The target was a DUF402 domain-containing protein from Marinitoga.

Target sequence: MKMKDYIFYLNEKKETLVSPTRKVEVNIDEIMEFDNYYGIERKWITLDNHNSIEKIKRLVIPEKLIMLTTFKTAFNSPLKDYLIYIDFGKYSSKNNSIEFIDLELDIIIKRDLKFVIDDMDELILEYRRKNIQQSDFFNVLEYSTFLINHFEQLGVLNTLKQNLSDESIEWLLNI

Starting minibinder: GRDRDDDDDEEFERLLRLLRQLANYFLRNSSYDRGDDDSRRNGKQVKALLRLLETFEKEYLEDRRDDRR

Modelled complex:
Amino acid sequence: MKMKDYIFYLNEKKETLVSPTRKVEVNIDEIMEFDNYYGIERKWITLDNHNSIEKIKRLVIPEKLIMLTTFKTAFNSPLKDYLIYIDFGKYSSKNNSIEFIDLELDIIIKRDLKFVIDDMDELILEYRRKNIQQSDFFNVLEYSTFLINHFEQLGVLNTLKQNLSDESIEWLLNI
Amino acid sequence: GRDRDDDDDEEFERLLRLLRQLANYFLRNSSYDRGDDDSRRNGKQVKALLRLLETFEKEYLEDRRDDRR
């Protein structure tokens, strides 16, 4: 599988990233509870610091098809211009965990409030390889199109606040 | 039955509309003044969308033609 799997064990304050080549477990420093979704804050734990990320905040939103991430970057990070990273995927909730399977498609909101859609071709490729079910593919296309249209009409931040909440987006951006 | 493939056809047509909307977005926002990296990224995405759209439209037309036989 080329797709990543994120597993959030909120009671244990842990996040696990599973990919075809590795499994990484990290501690969550802080958890926020919103009405039907969660915010997490944690250190960025890579084995090297060339990305220059100190910590992240993440919104985990089981009722939607997106996971949002912001970054606190060190000086001169190549990610300095990234405001919000939006991963499209599929959630499933279990008794003690929330799982998010990343379905390749991303939207990157930059600090100038423009946005870039990334890896739509990878989403299509994985669908054609039969690694993504048709309903999941349709749902991601439909929701991403909805968000893109509203980003153009209302702006990226207003759209996110309308679809989630002012409180959660302000929390996410306060990093 | 009379309702055999109506739900499948409706879902397929919605999928085609979504693919057209996305392709139009990328074509409309091929931001050439942003530099070559953004143009290459959009180009790959447009090609993938158009290829998939052509495949689905061909399959849709062939299914309707076979139903007439």

Every structure and binding effect described here was computed, not measured.

The first mutant had lysine in place of the binder's Arg51, and its predicted affinity was essentially unaltered. The arginine had sat on helix 2, close to the like charge of target Arg128. Lysine only grazed that residue but kept the positive charge, which may explain the lack of gain. The starting design remained the current lead.

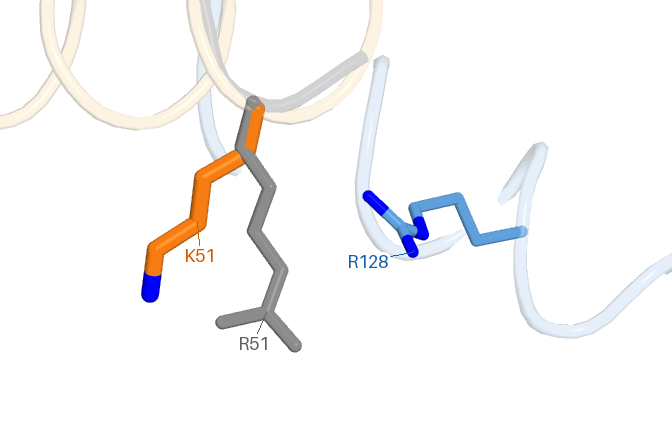
Lysine (new side chain, orange) in place of Arg51 (old side chain, gray), with target Arg128 (blue). The close-ups each come from a single predicted structure, whose polar contacts are dashed; the text follows the consensus of the predictions, so the two can differ.

Alanine in place of Leu15, phenylalanine in place of Gln21 and arginine in place of Gln45 yielded a binder predicted to grip far less firmly than the current lead. On helix 1, Leu15 had rested against target Phe138 and Gln21 against target Thr145. On helix 2, Gln45 had hydrogen-bonded to the target backbone at Ile117 and Met120. The mutant could not be placed reliably, so disruption of these contacts was only an inference.

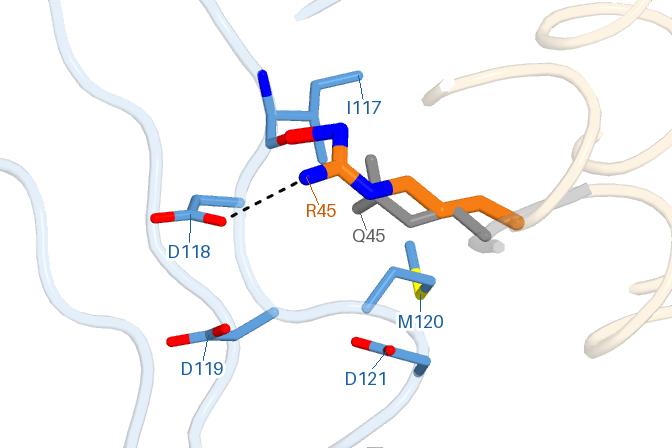
Arginine in place of Gln45, with the target stretch from Ile117 to Asp121.

Phenylalanine in place of Leu18, with leucine in place of both Arg41 and Gln45, shifted predicted binding sharply for the worse. Leu18 had touched target Phe138, Glu142 and Thr145, while Arg41 had lain against target Val116 and formed a salt bridge with Asp118. No dependable arrangement emerged, but leucine side chains could have supplied neither that bridge nor the glutamine's hydrogen bonds.

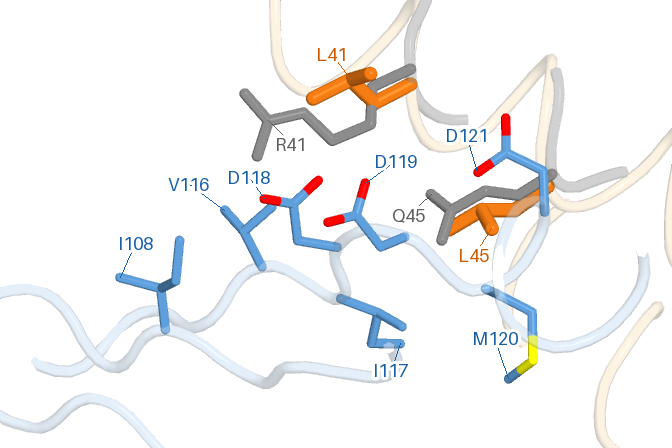
Leucine in place of Gln45 and Arg41, with target residues including Val116, Ile117, Asp118 and Met120.

For the mutant carrying valine in place of Arg34, glutamine in place of Lys44 and glutamate in place of Gln45, modelled association was disfavored relative to the current lead. Arg34, in a loop, had made no lasting contact, whereas Lys44 had paired with target Asp121. The mutant's position was uncertain, but removing a positive charge and adding a negative one plausibly suited this acidic stretch poorly.

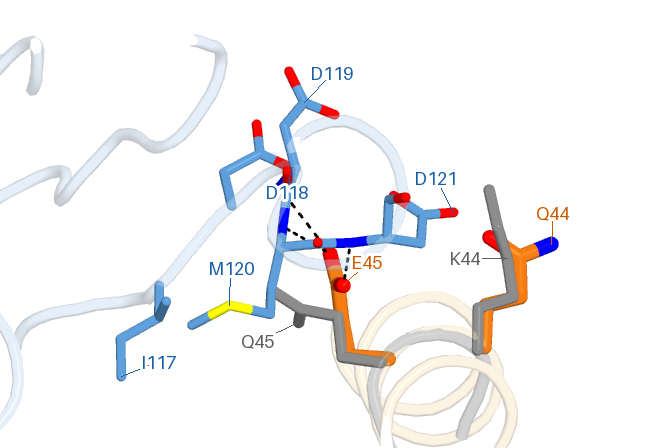
Glutamate in place of Gln45 and glutamine in place of Lys44, with target Ile117 through Asp121.

Introducing phenylalanine in place of Leu22, lysine in place of Arg28 and asparagine in place of Gln45 gave looser predicted binding. Leu22 had contacted target Met120 and Thr145, and Arg28 had formed a salt bridge with target Glu152. Asparagine kept the amide on a shorter arm, perhaps too short to reach the target backbone, although no trustworthy structure was available and the other mutations could equally have been responsible.

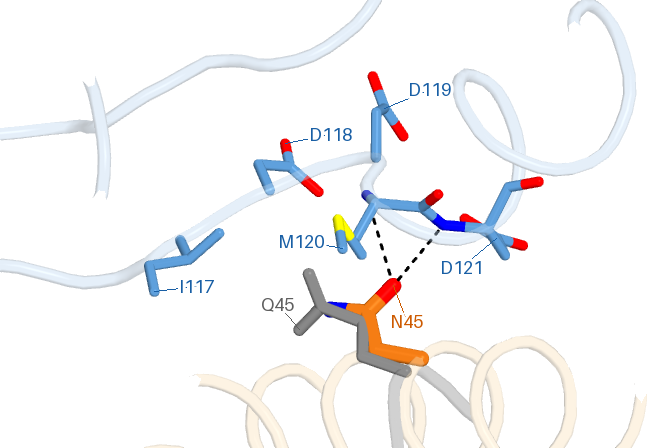
Asparagine in place of Gln45, with target Ile117 through Asp121.

Checked in silico, glutamine in place of Glu11, alanine in place of Leu19 and tyrosine in place of Arg34 looked like a wash. On helix 1, Gln11 gained a hydrogen bond to target Gln134, while Ala19 gave up the leucine's contact with target Leu141. Binder position 34 stayed disengaged, and target Phe138 exchanged binder Leu18 for Phe56. Gains and losses may have cancelled, and the starting design was retained.

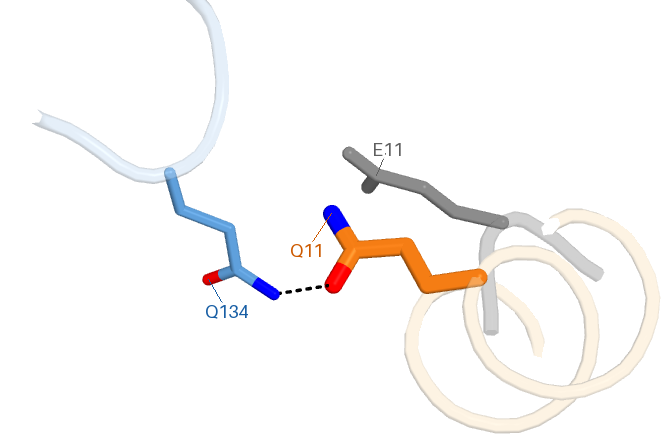
Glutamine in place of Glu11, with target Gln134.

With glutamine in place of Glu11 and tryptophan in place of both Ala48 and Leu49, predicted affinity was severely compromised. On helix 2, Ala48 had sat against target Asp121, and Leu49 against target Met120 and Ile124. No credible binding geometry was found. Since Gln11 had been tolerated in the preceding mutant, crowding by the bulky indole rings seemed the likelier cause.

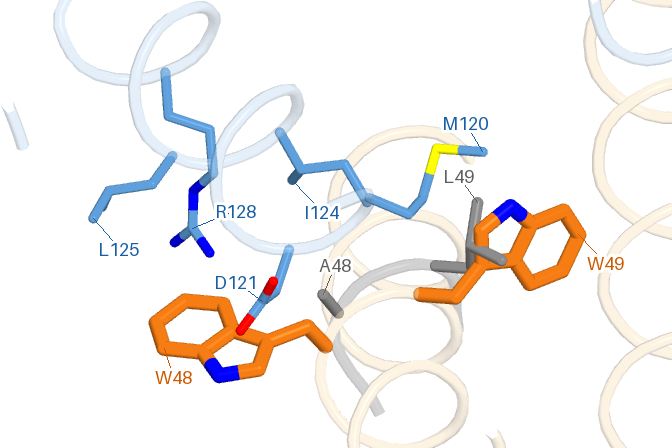
Tryptophan in place of Ala48 and Leu49, with target residues including Met120, Asp121 and Ile124.

Valine in place of Leu49 yielded a binder expected to grip the target more firmly. The smaller side chain only brushed target Met120 and Ile124, where leucine had packed, and the like-charge encounter between binder Arg51 and target Arg128 disappeared. Less bulk may have let helix 2 settle more comfortably. This mutant became the current lead.

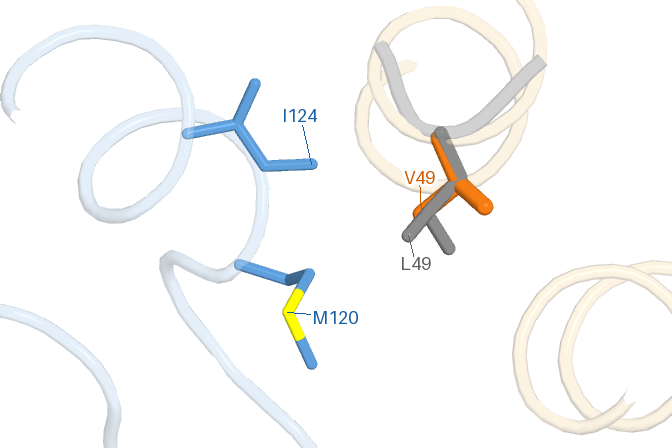
Valine in place of Leu49, with target Met120 and Ile124.

Valine in place of Gln21, when put into the current lead, shifted computed binding unfavorably and was not kept. Both side chains lay against target Thr145, so the contacts did not explain the loss. Valine's branching near the backbone, which suits helices poorly, was one possible reason.

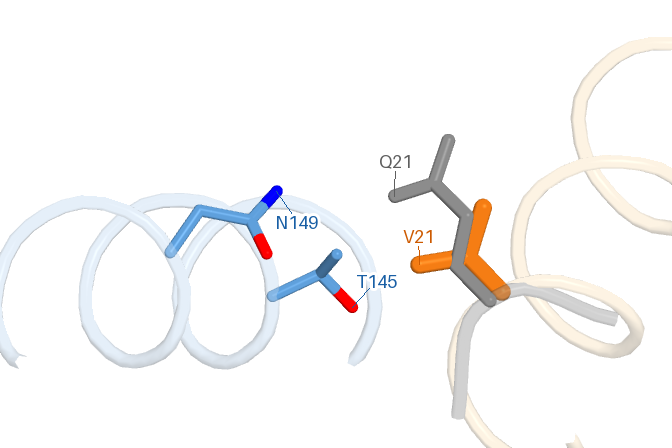
Valine in place of Gln21, with target Thr145 and Asn149.

For the mutant carrying glycine in place of Arg51 and aspartate in place of Thr55, predicted association was favored over the current lead. Thr55 and the backbone of Arg51, both on helix 2, had hydrogen-bonded to target Arg128. Now binder Asp55 formed a salt bridge with that arginine, Leu52 leaned against it and Gly51 scarcely reached it. Better charge complementarity probably helped, although neither mutation was tested alone. Both were carried forward.

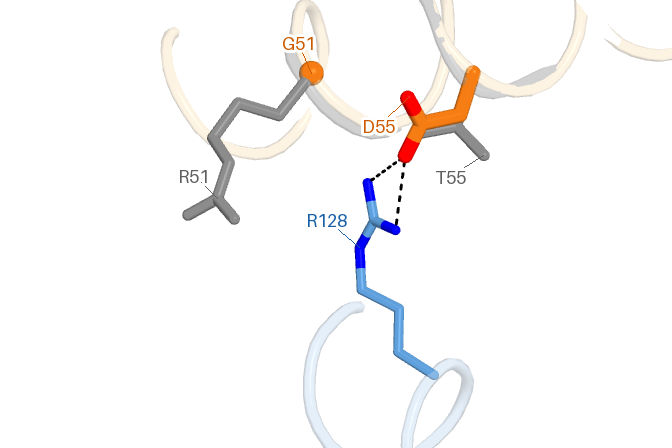
Aspartate in place of Thr55 and glycine in place of Arg51, with target Arg128.

Introducing glutamate in place of Arg14, asparagine in place of Leu22 and aspartate in place of Gly51 gave tighter predicted binding. Arg14 had touched target Phe138 and paired with Glu142, whereas neither Glu14 nor Asp51 held a steady contact. Leu22 had lain against target Met120; Asn22 instead hydrogen-bonded to target Thr145, to the backbone of Glu142 and, through its own backbone, to Asn149.

The binder also moved. Its Phe12 met target Gln134 and Phe138, and its Leu15 met target Glu142, while its Leu18 and Gln21 left target Thr145. The new hydrogen bonds may have stabilized this seating, but the gain belonged to the mutations as a group, and all entered the current lead.

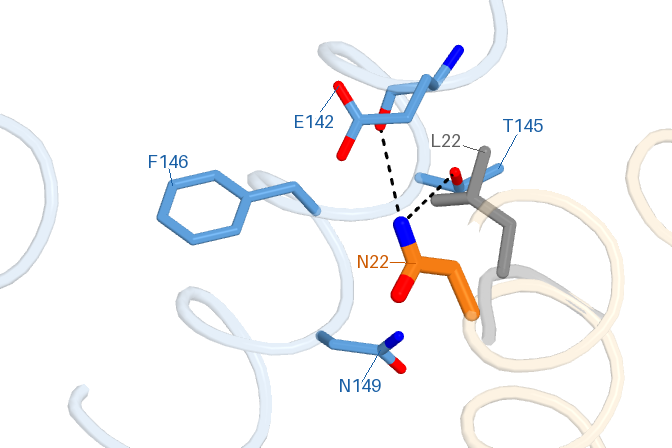
Asparagine in place of Leu22, with target Glu142, Thr145, Phe146 and Asn149, and the old binder laid onto the new pose.

Checked in silico, tyrosine in place of Glu11 with phenylalanine in place of Tyr25 looked like a downgrade. Unlike the disengaged glutamate, Tyr11 hydrogen-bonded to target Gln134 and touched Phe138. On helix 1, Tyr25 had contacted target Asn149 and hydrogen-bonded to Gln153; Phe25, lacking the hydroxyl, lay among target Phe115, Ile117, Ile148 and Glu152. The binder shifted, taking its Phe12 off target Gln134 and Phe138 and bringing its Glu14 near the like charge of target Glu142. These costs apparently outweighed the new contacts, and the current lead stood.

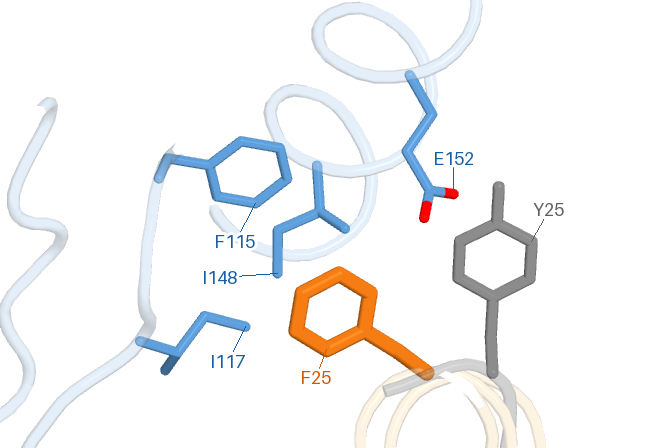
Phenylalanine in place of Tyr25, with target Phe115, Ile117, Ile148 and Glu152, and the old binder laid onto the new pose.

With isoleucine in place of Leu18, asparagine in place of Asp38 and methionine in place of Leu52, predicted affinity improved. Ile18 preserved the contact with target Glu142. On helix 2, Asn38 stayed against target Val116 but surrendered a salt bridge to Lys110. Met52 retained target Ile124 and Phe137 and also reached Phe138, while binder Gln45 gained a hydrogen bond to target Asp121. The longer, flexible methionine may have fitted the hydrophobic patch better, though its share was not isolated. This mutant became the current lead.

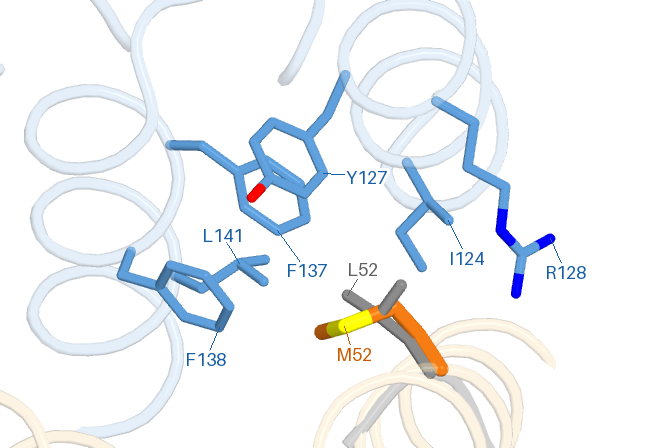
Methionine in place of Leu52, with target residues including Ile124, Phe137 and Phe138.

Tyrosine in place of Glu11, with leucine in place of both Ile18 and Arg69, yielded a binder predicted to grip far less firmly. Tyr11 settled against target Gln134 and Phe138, and Leu18 added target Phe138, Leu141 and Thr145 to its contact with Glu142. The binder's terminal residue 69 remained free. The binder again shifted, its Phe12 and Leu16 leaving target Phe138 as its Glu14 approached target Glu142. Richer contacts at the mutated sites seemed to come at their neighbors' expense, and the mutant was set aside.

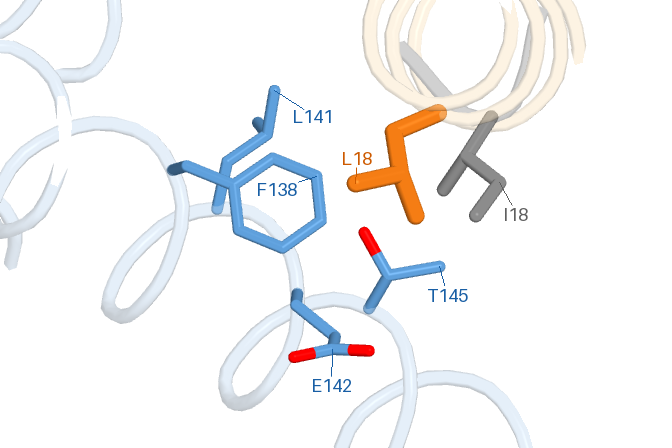
Leucine in place of Ile18, with target Phe138, Leu141, Glu142 and Thr145, and the old binder laid onto the new pose.

Tyrosine in place of Glu11 and phenylalanine in place of Tyr25, repeated in the updated current lead, shifted predicted binding strongly for the worse. Tyr11 again engaged target Gln134 and Phe138, and Phe25 left target Asn149 for the patch around Phe115 and Ile148. As the binder moved, target Phe138 gained binder Glu14 and Ile18 but lost Phe12, Leu16 and Leu19, and Glu14 neared target Glu142. Every mutant with Tyr11 showed a similar displacement, which implicated the tyrosine without proving it responsible. Neither mutation was kept.

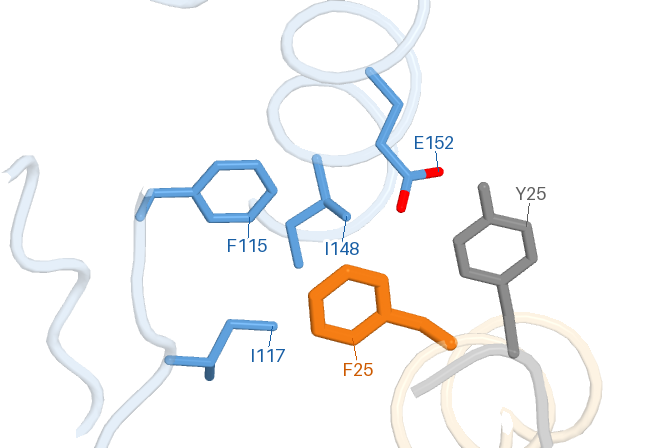
Phenylalanine in place of Tyr25, with target Phe115, Ile117, Ile148 and Glu152, and the old binder laid onto the new pose.

The best design, predicted to bind far better than the start, carried Glu14, Ile18, Asn22, Asn38, Val49, Asp51, Met52 and Asp55.

Its sequence: GRDRDDDDDEEFEELLRILRQNANYFLRNSSYDRGDDNSRRNGKQVKAVLDMLEDFEKEYLEDRRDDRR

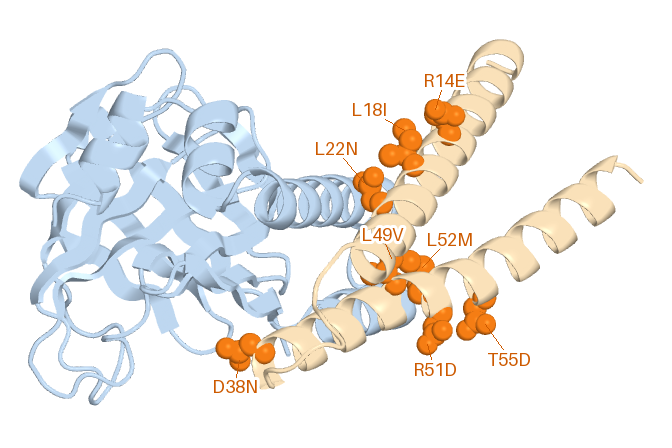
The whole final complex, with the target pale blue, the binder pale orange and side chains that differ from the start as orange spheres.

The predictions favored a binder that surrounded target Phe138 with hydrophobic side chains: Phe12, Leu15, Leu16 and Leu19 from helix 1, and Met52 and Phe56 from helix 2. Beside target Met120, a compact valine at binder position 49 was preferred to leucine. Further along helix 1, Tyr25 and Phe26 laid aromatic rings against the surface around target Asn149. The favored design also matched polar groups, with the amide of Asn22 at target Thr145, those of Asn42 and Gln45 along the target backbone between Phe115 and Asp121, and acidic Asp36 and Asp55 opposite target Lys114 and Arg128, respectively.

The predictions disfavored valine at binder position 21 and, though only in combination with other mutations, every tested replacement of Gln45, tryptophans at 48 and 49, tyrosine at 11 and phenylalanine at 25. Added contacts did not pay when they came with a shift that drew binder Phe12 off target Phe138 and set binder Glu14 beside target Glu142.